# Design review: a helical minibinder against a peptidase M15C domain

The starting design was a 92-residue, four-helix minibinder modelled against a peptidase M15C domain-containing protein.

Target sequence: MTLREKQSLFLKNFALLILWAFEQGYEVTAGELLRTDQQHAWNIAHGKSKADRSKHQDKLAGDLNLFIGGKYVTDSTAHAPLGKYWKSLHPQNRWGGDFKGFVDGNHYEML

Starting design: SKSERKRELAQIIAILFIVALAMGGEELEKRVRKVLEKFDDETLDESVEVFNEVVDENFGDDEDDKKIADEWKQQFKDLLQSIKEKREKESQ

Folding the sequences together gives this model.
């Protein structure tokens, strides 16, 4: 699988994670990390690639801020249902709550 | 702040719609619509402003890009209007 194919699959699966989260009654935000994903989605939708003009779009990771009952969640373990779903979408997906040394429950990536 | 959070939610809404357009089929579009139906009118209204900004930030200045950008802006606006009209009918 090429890097471009991985980036497209990552974006699709990240959007699926977000959709799933809202469907379950969670609320999430991603802040400015989605700016790169927006450009990538646009390039795919129109058959153009702008990636050769911006080499910064090698992103295979994203962060979500989680809210439950309107409250921002700070505990990495509260993300565990989202982490489980993320890992179910692809065998190369990794959730930051499983990391050794630097646990980061907000973090979602594809190897 | 509540205003910052509404804007961050509007950014999520914009990304979901763009991804649905780019990669999704009819099933993904239906799921996105159902999620959008959970947001109040104020959040949806802010998402139009955010979506227009996202489109303008990521598109070039040439006329082909502007035409596509205008088409996407209209499609998003029509989707949100459709949600509002459904709400109005169901409240009658």
């Amino acid at each position: 699988m090429t890097l471009r194919e991985k980036q497209s699959l990552f974006l699709k699966n990240f959007a699926l994670l977000i959709l799933w989260a809202f469907e379950q009654g969670y609320e999430v935000t991603a802040g400015e990390l989605l700016r790169t994903d927006q450009q990538h989605a646009w390039n795919i939708a129109h058959g153009k690639s702008k990636a050769d003009r911006s080499k910064h779009q090698d992103k295979l990771a994203g962060d979500l801020n989680l809210f439950i009952g309107g409250k921002y969640v700070t505990d990495s373990t509260a993300h565990a249902p989202l982490g489980k779903y993320w890992k179910s979408l692809h065998p190369q997906n990794r959730w930051g709550g499983d990391f050794k040394g630097f646990v980061d429950g907000n973090h979602y990536e594809m190897l | 702040s509540k205003s910052e959070r509404k804007r961050e939610l509007a950014q999520i809404i914009a990304i979901l719609f763009i991804v649905a357009l780019a990669m999704g089929g009819e099933e993904l579009e239906k799921r996105v619509r159902k999620v959008l139906e959970k947001f109040d009118d104020e959040t949806l209204d802010e998402s139009v402003e955010v979506f227009n900004e996202v489109v303008d930030e990521n598109f070039g200045d040439d006329e082909d890009d502007k035409k596509i950008a205008d088409e996407w802006k209209q499609q998003f606006k029509d989707l949100l209007q459709s949600i509002k009209e459904k709400r109005e009918k169901e409240s009658q």

The binder's first helix laid L9, I12, I15, L16 and V19 across a largely hydrophobic surface that included target A15, I18, L19, F22 and L34. Its second helix also covered target L19 and F22, while the third and fourth reached target Q38, W42 and H46. Binder R5, R31 and D65 formed salt bridges with target E27, E23 and K48, respectively.

All structures and binding changes here came from a model's predictions for each variant, and none was measured.

## L16R and M23D

Computed binding went down, and the start remained the best design so far. Binder L16 had rested on target A15, I18 and L19, and binder M23 on target S8, K12 and I44. Neither replacement held a steady contact, and the binder shifted. Charge probably suited this nonpolar surface poorly, though the two substitutions were not separated.

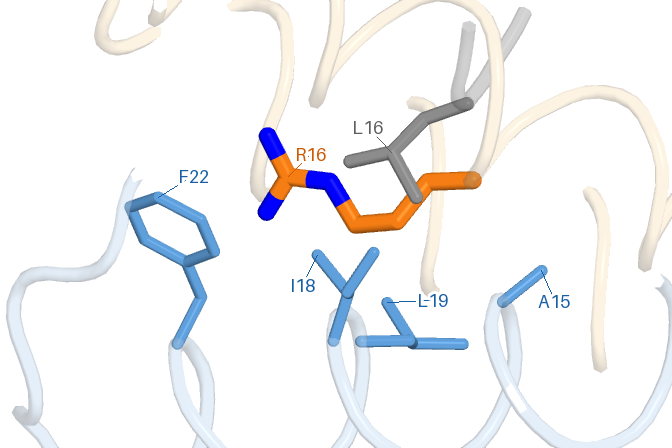
Binder L16R near target A15, I18, L19 and F22, with the old side chain gray, the new one orange and target residues blue. Throughout, dashed lines are the polar contacts of just the one model drawn; some don't hold up in repeat predictions, and the text doesn't count them.

## R31F and I68M

This pair sent computed binding sharply down and was discarded. The model could no longer place the binder confidently, so the new contacts were unknown. Binder R31 had lain against target L19 and paired with target E23, while binder I68 had touched target H46. Phenylalanine cannot form that salt bridge, which may explain some of the loss.

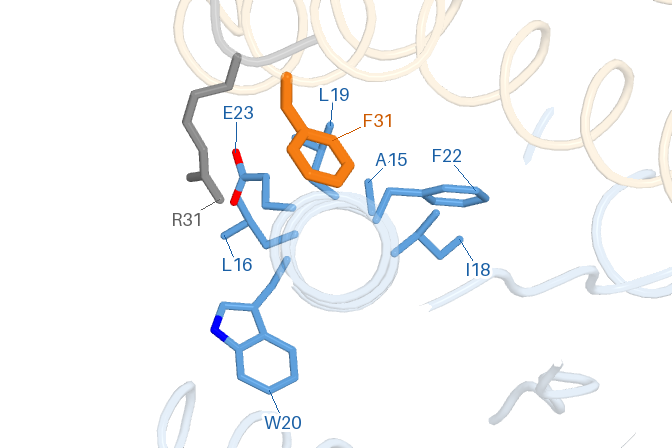
Binder R31F, laid onto the earlier design's pose, near target L19, F22 and E23.

## F59T and I68L

Computed binding held about level, and the start was retained. Binder position 59 lost its contact with target W42, and position 68 its contact with target H46. Both therefore looked dispensable, which made R31F the likelier cause of the previous drop.

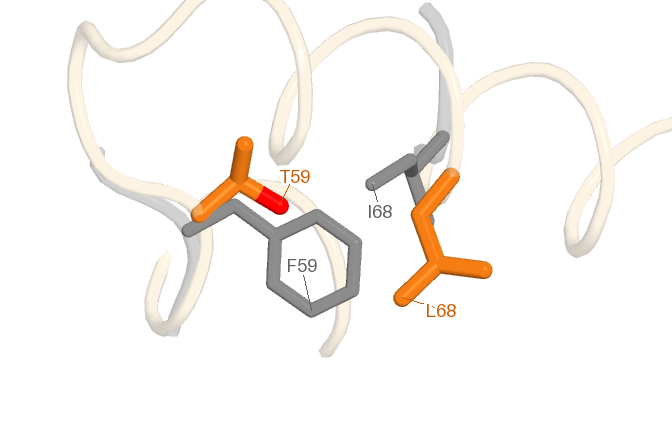
Binder I68L and F59T, with the old binder laid onto the new pose and no target residue close enough to draw.

## A22L and F59E

There was little change in computed binding, and neither substitution was kept. Leucine at binder position 22 reached target I44 as well as A45, while the glutamate only grazed target W42. Elsewhere, target R35 gained a salt bridge with binder E53 but came near the like-charged binder R7, and binder L9 left target F22. These changes may have offset one another.

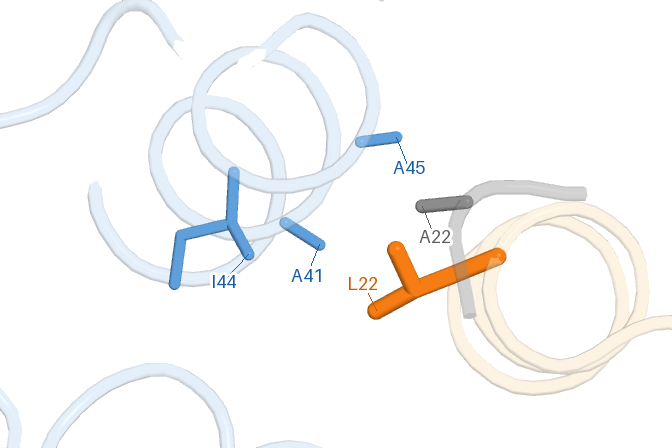
Binder A22L beside target A41, I44 and A45.

## R5I and A22V

Computed binding fell, so the start stayed in place. Binder R5 had paired with target E27, lain against target F67 and G70, and hydrogen-bonded to the latter's backbone. Isoleucine kept only the F67 contact. The valine lost touch with target A45, and binder L9 and I15 also shed contacts. Losing arginine's polar interactions was a plausible cause, although A22V may have contributed.

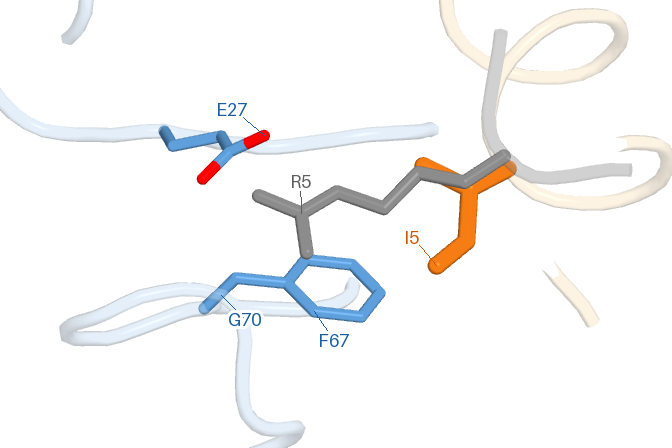
Binder R5I beside target E27, F67 and G70.

## I12T and I15L

Computed binding went up, and this variant became the best design so far. Threonine at binder position 12 preserved the contacts with target I18, F22 and T29 and added a hydrogen bond to the backbone of target A30. Leucine at binder position 15 moved from target L34 and Q38 to L33, and binder L16 traded target I18 for F22. Either the new bond or the rearranged packing could have helped.

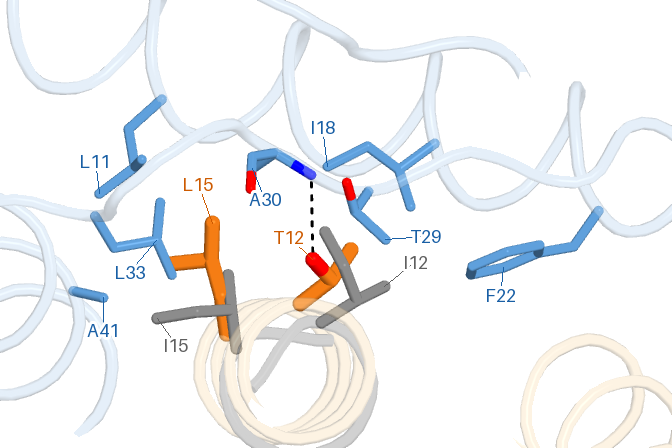
Binder I12T and I15L among target I18, F22, T29, A30 and L33.

## M23I and W72I

The pair left computed binding about where it was and was not adopted. Binder I23 touched target L16 in addition to K12, while the smaller I72 held target W42 but lost A45. A full tryptophan did not appear necessary there.

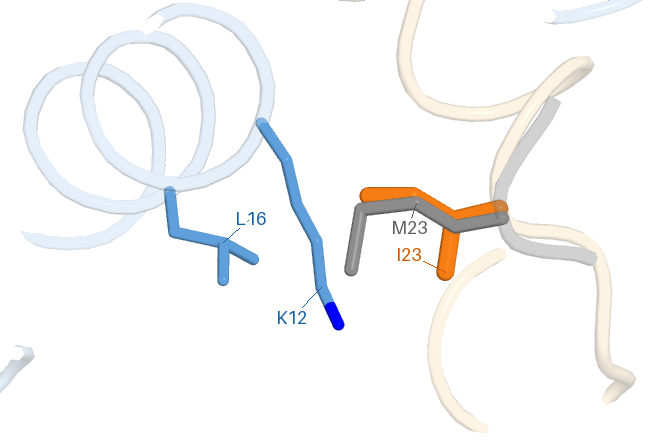
Binder M23I beside target K12 and L16.

## E8R and V32D

Computed binding dropped steeply, and the variant was set aside. Arginine at binder position 8 still touched target T29 but lacked the glutamate's hydrogen bond to it. Binder V32 had sat against target L19, which aspartate scarcely reached. The charge reversal, the cost of a carboxylate beside a hydrophobic patch, or both could have been responsible.

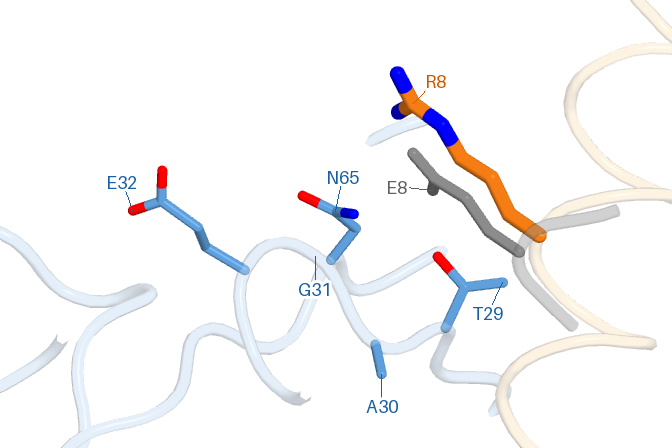
Binder E8R near target T29, A30, E32 and N65.

## T12I and E57Q

No clear change in computed binding followed, so binder T12 and E57 stayed. Restoring isoleucine removed the hydrogen bond to target A30 but added packing on target L34, which binder L15 now also touched. Glutamine gave up the salt bridge from binder E57 to target R35. Neither polar interaction seemed essential, perhaps because packing compensated.

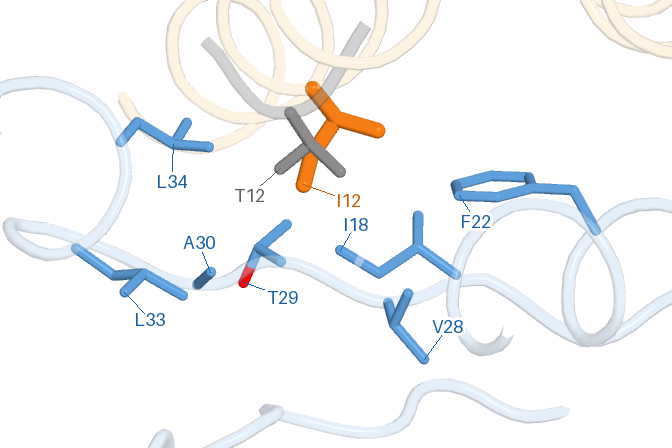
Binder T12I among target I18, F22, T29, A30 and L34.

## E57L and N58V

These substitutions lowered computed binding and were dropped. Binder E57 had paired with target R35, and binder N58 had touched target Q39. Neither hydrophobic replacement made a lasting contact, and the binder changed position. Since E57Q had been tolerated, the lost salt bridge alone was an unlikely explanation. This stretch may instead prefer polar side chains, or valine may have suited the helix poorly.

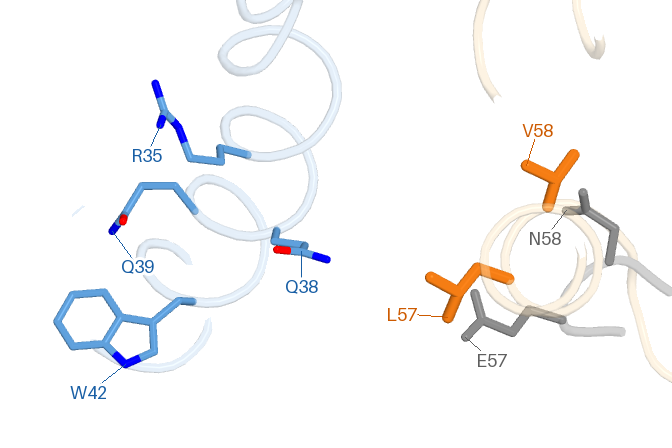
Binder N58V and E57L near target R35, Q38, Q39 and W42.

## V19E and A69I

Computed binding was essentially unchanged, and the pair was not carried forward. Binder E19 touched target L11 and A15 as valine had, and binder I69 touched target W42 as alanine had. Glutamate's aliphatic stem may have supplied the packing while its charge stayed exposed.

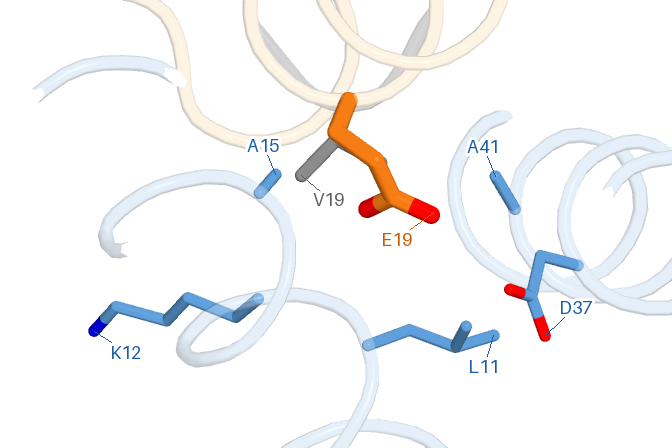
Binder V19E near target L11, K12 and A15.

## M23Q and D40S

With this pair computed binding rose, giving a new best design so far. Glutamine at binder position 23 kept methionine's contact with target K12 and added hydrogen bonds to the side chain and backbone of target S8. Binder Q11 also gained a backbone hydrogen bond with target Q38. Binder position 40 had no steady contact before or after, so M23Q was the likelier contributor, though it was not tested alone.

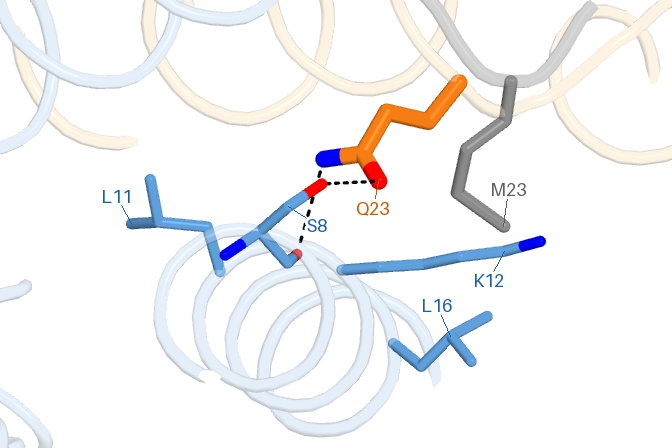
Binder M23Q beside target S8, L11, K12 and L16.

## N58Q and G60S

Computed binding stayed much the same, and neither substitution was retained. Binder Q58 still lay against target Q39 and W42 but lacked asparagine's backbone hydrogen bond with W42. The bond between binder Q11 and target Q38 also disappeared, and binder position 60 remained off the interface. Keeping the amide's packing apparently sufficed.

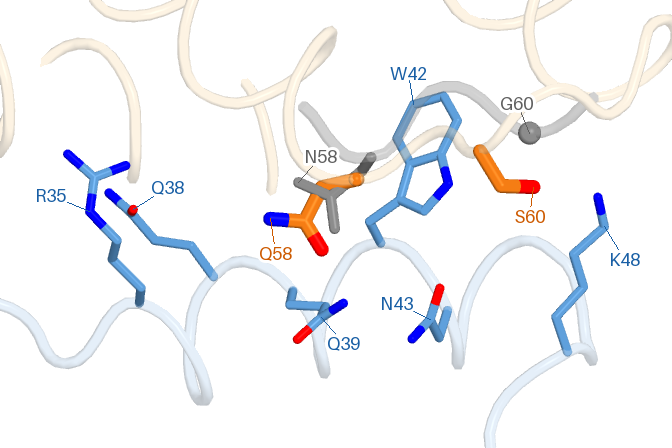
Binder N58Q and G60S near target Q38, Q39 and W42.

## E27P and D61E

The effect on computed binding was negligible, and the best design so far stood. Neither binder position engaged the target steadily, with either the old or the new residue.

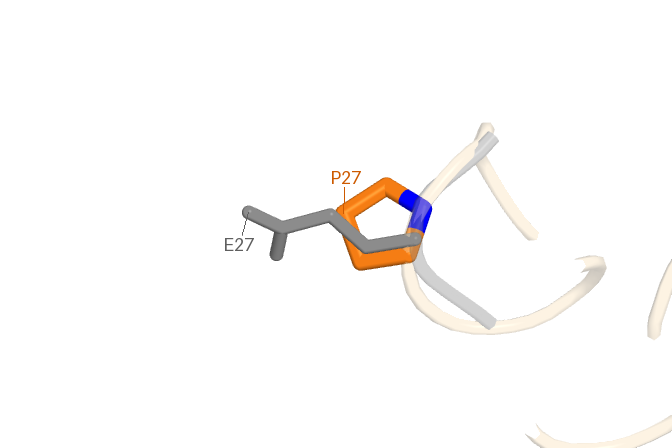
Binder E27P, with no target residue close enough to draw.

## L9Q and G60S

Computed binding went down, and the variant was rejected. Binder L9 had rested on target F22, whereas glutamine only brushed target T29. G60S again made no contact and had been tolerated earlier, which pointed to L9Q. A polar amide probably fitted poorly beside the aromatic ring.

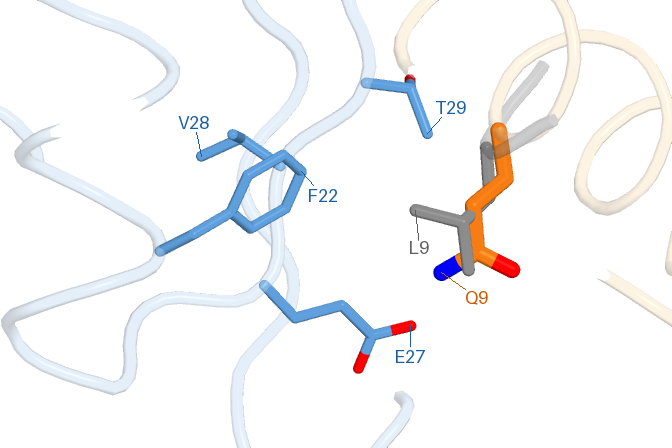
Binder L9Q near target F22, E27, V28 and T29.

## T43V and D64E

Computed binding hardly moved, and these substitutions were left out. Both binder positions stayed clear of the target. Binder Q23 exchanged its bond to the side chain of target S8 for a contact with target I44, suggesting that this bond was replaceable.

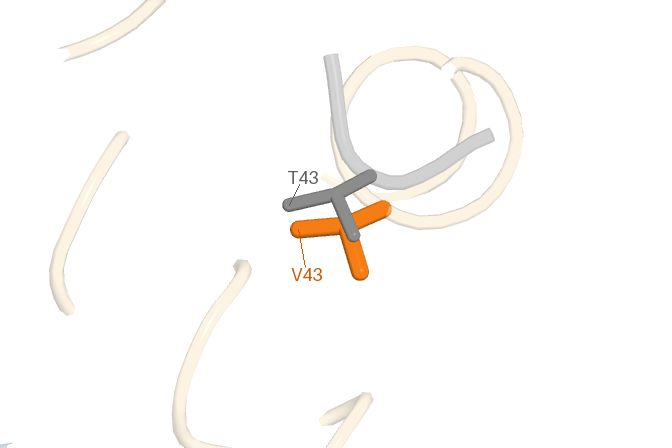
Binder T43V, with no target residue close enough to draw.

## The final design

The best design overall carried I12T, I15L, M23Q and D40S. Its computed binding was far above the start's, and its interface was predicted with confidence.

Final sequence: SKSERKRELAQTIALLFIVALAQGGEELEKRVRKVLEKFSDETLDESVEVFNEVVDENFGDDEDDKKIADEWKQQFKDLLQSIKEKREKESQ

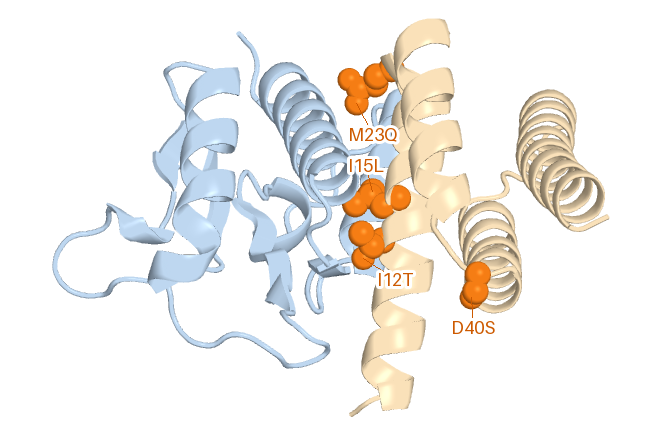
The final complex, with the target pale blue, the binder pale orange and side chains that differ from the start as orange spheres.

## What this target wants from a binder

The predictions favored nonpolar cover for target A15, I18, L19, F22 and L34, supplied by binder L9, L15, L16, V32 and V35. Binder position 12 accepted threonine or isoleucine. Variants that put glutamine at binder position 9, arginine at 16 or aspartate at 32 all lost computed binding, whereas glutamate at 19 was tolerated.

Around that patch, the predictions favored polar partners: binder R5 for target E27, binder E8 for target T29, binder R31 for target E23, and binder Q23 for target S8. Variants replacing R5, E8 or R31 all fared worse, as did the one with aspartate at 23. Near target Q39 and W42, an amide at binder position 58 was acceptable, but making both 57 and 58 hydrophobic was not. Binder positions 59, 68 and 72 appeared more forgiving. Because every variant carried two substitutions, these single-position preferences remain inferences.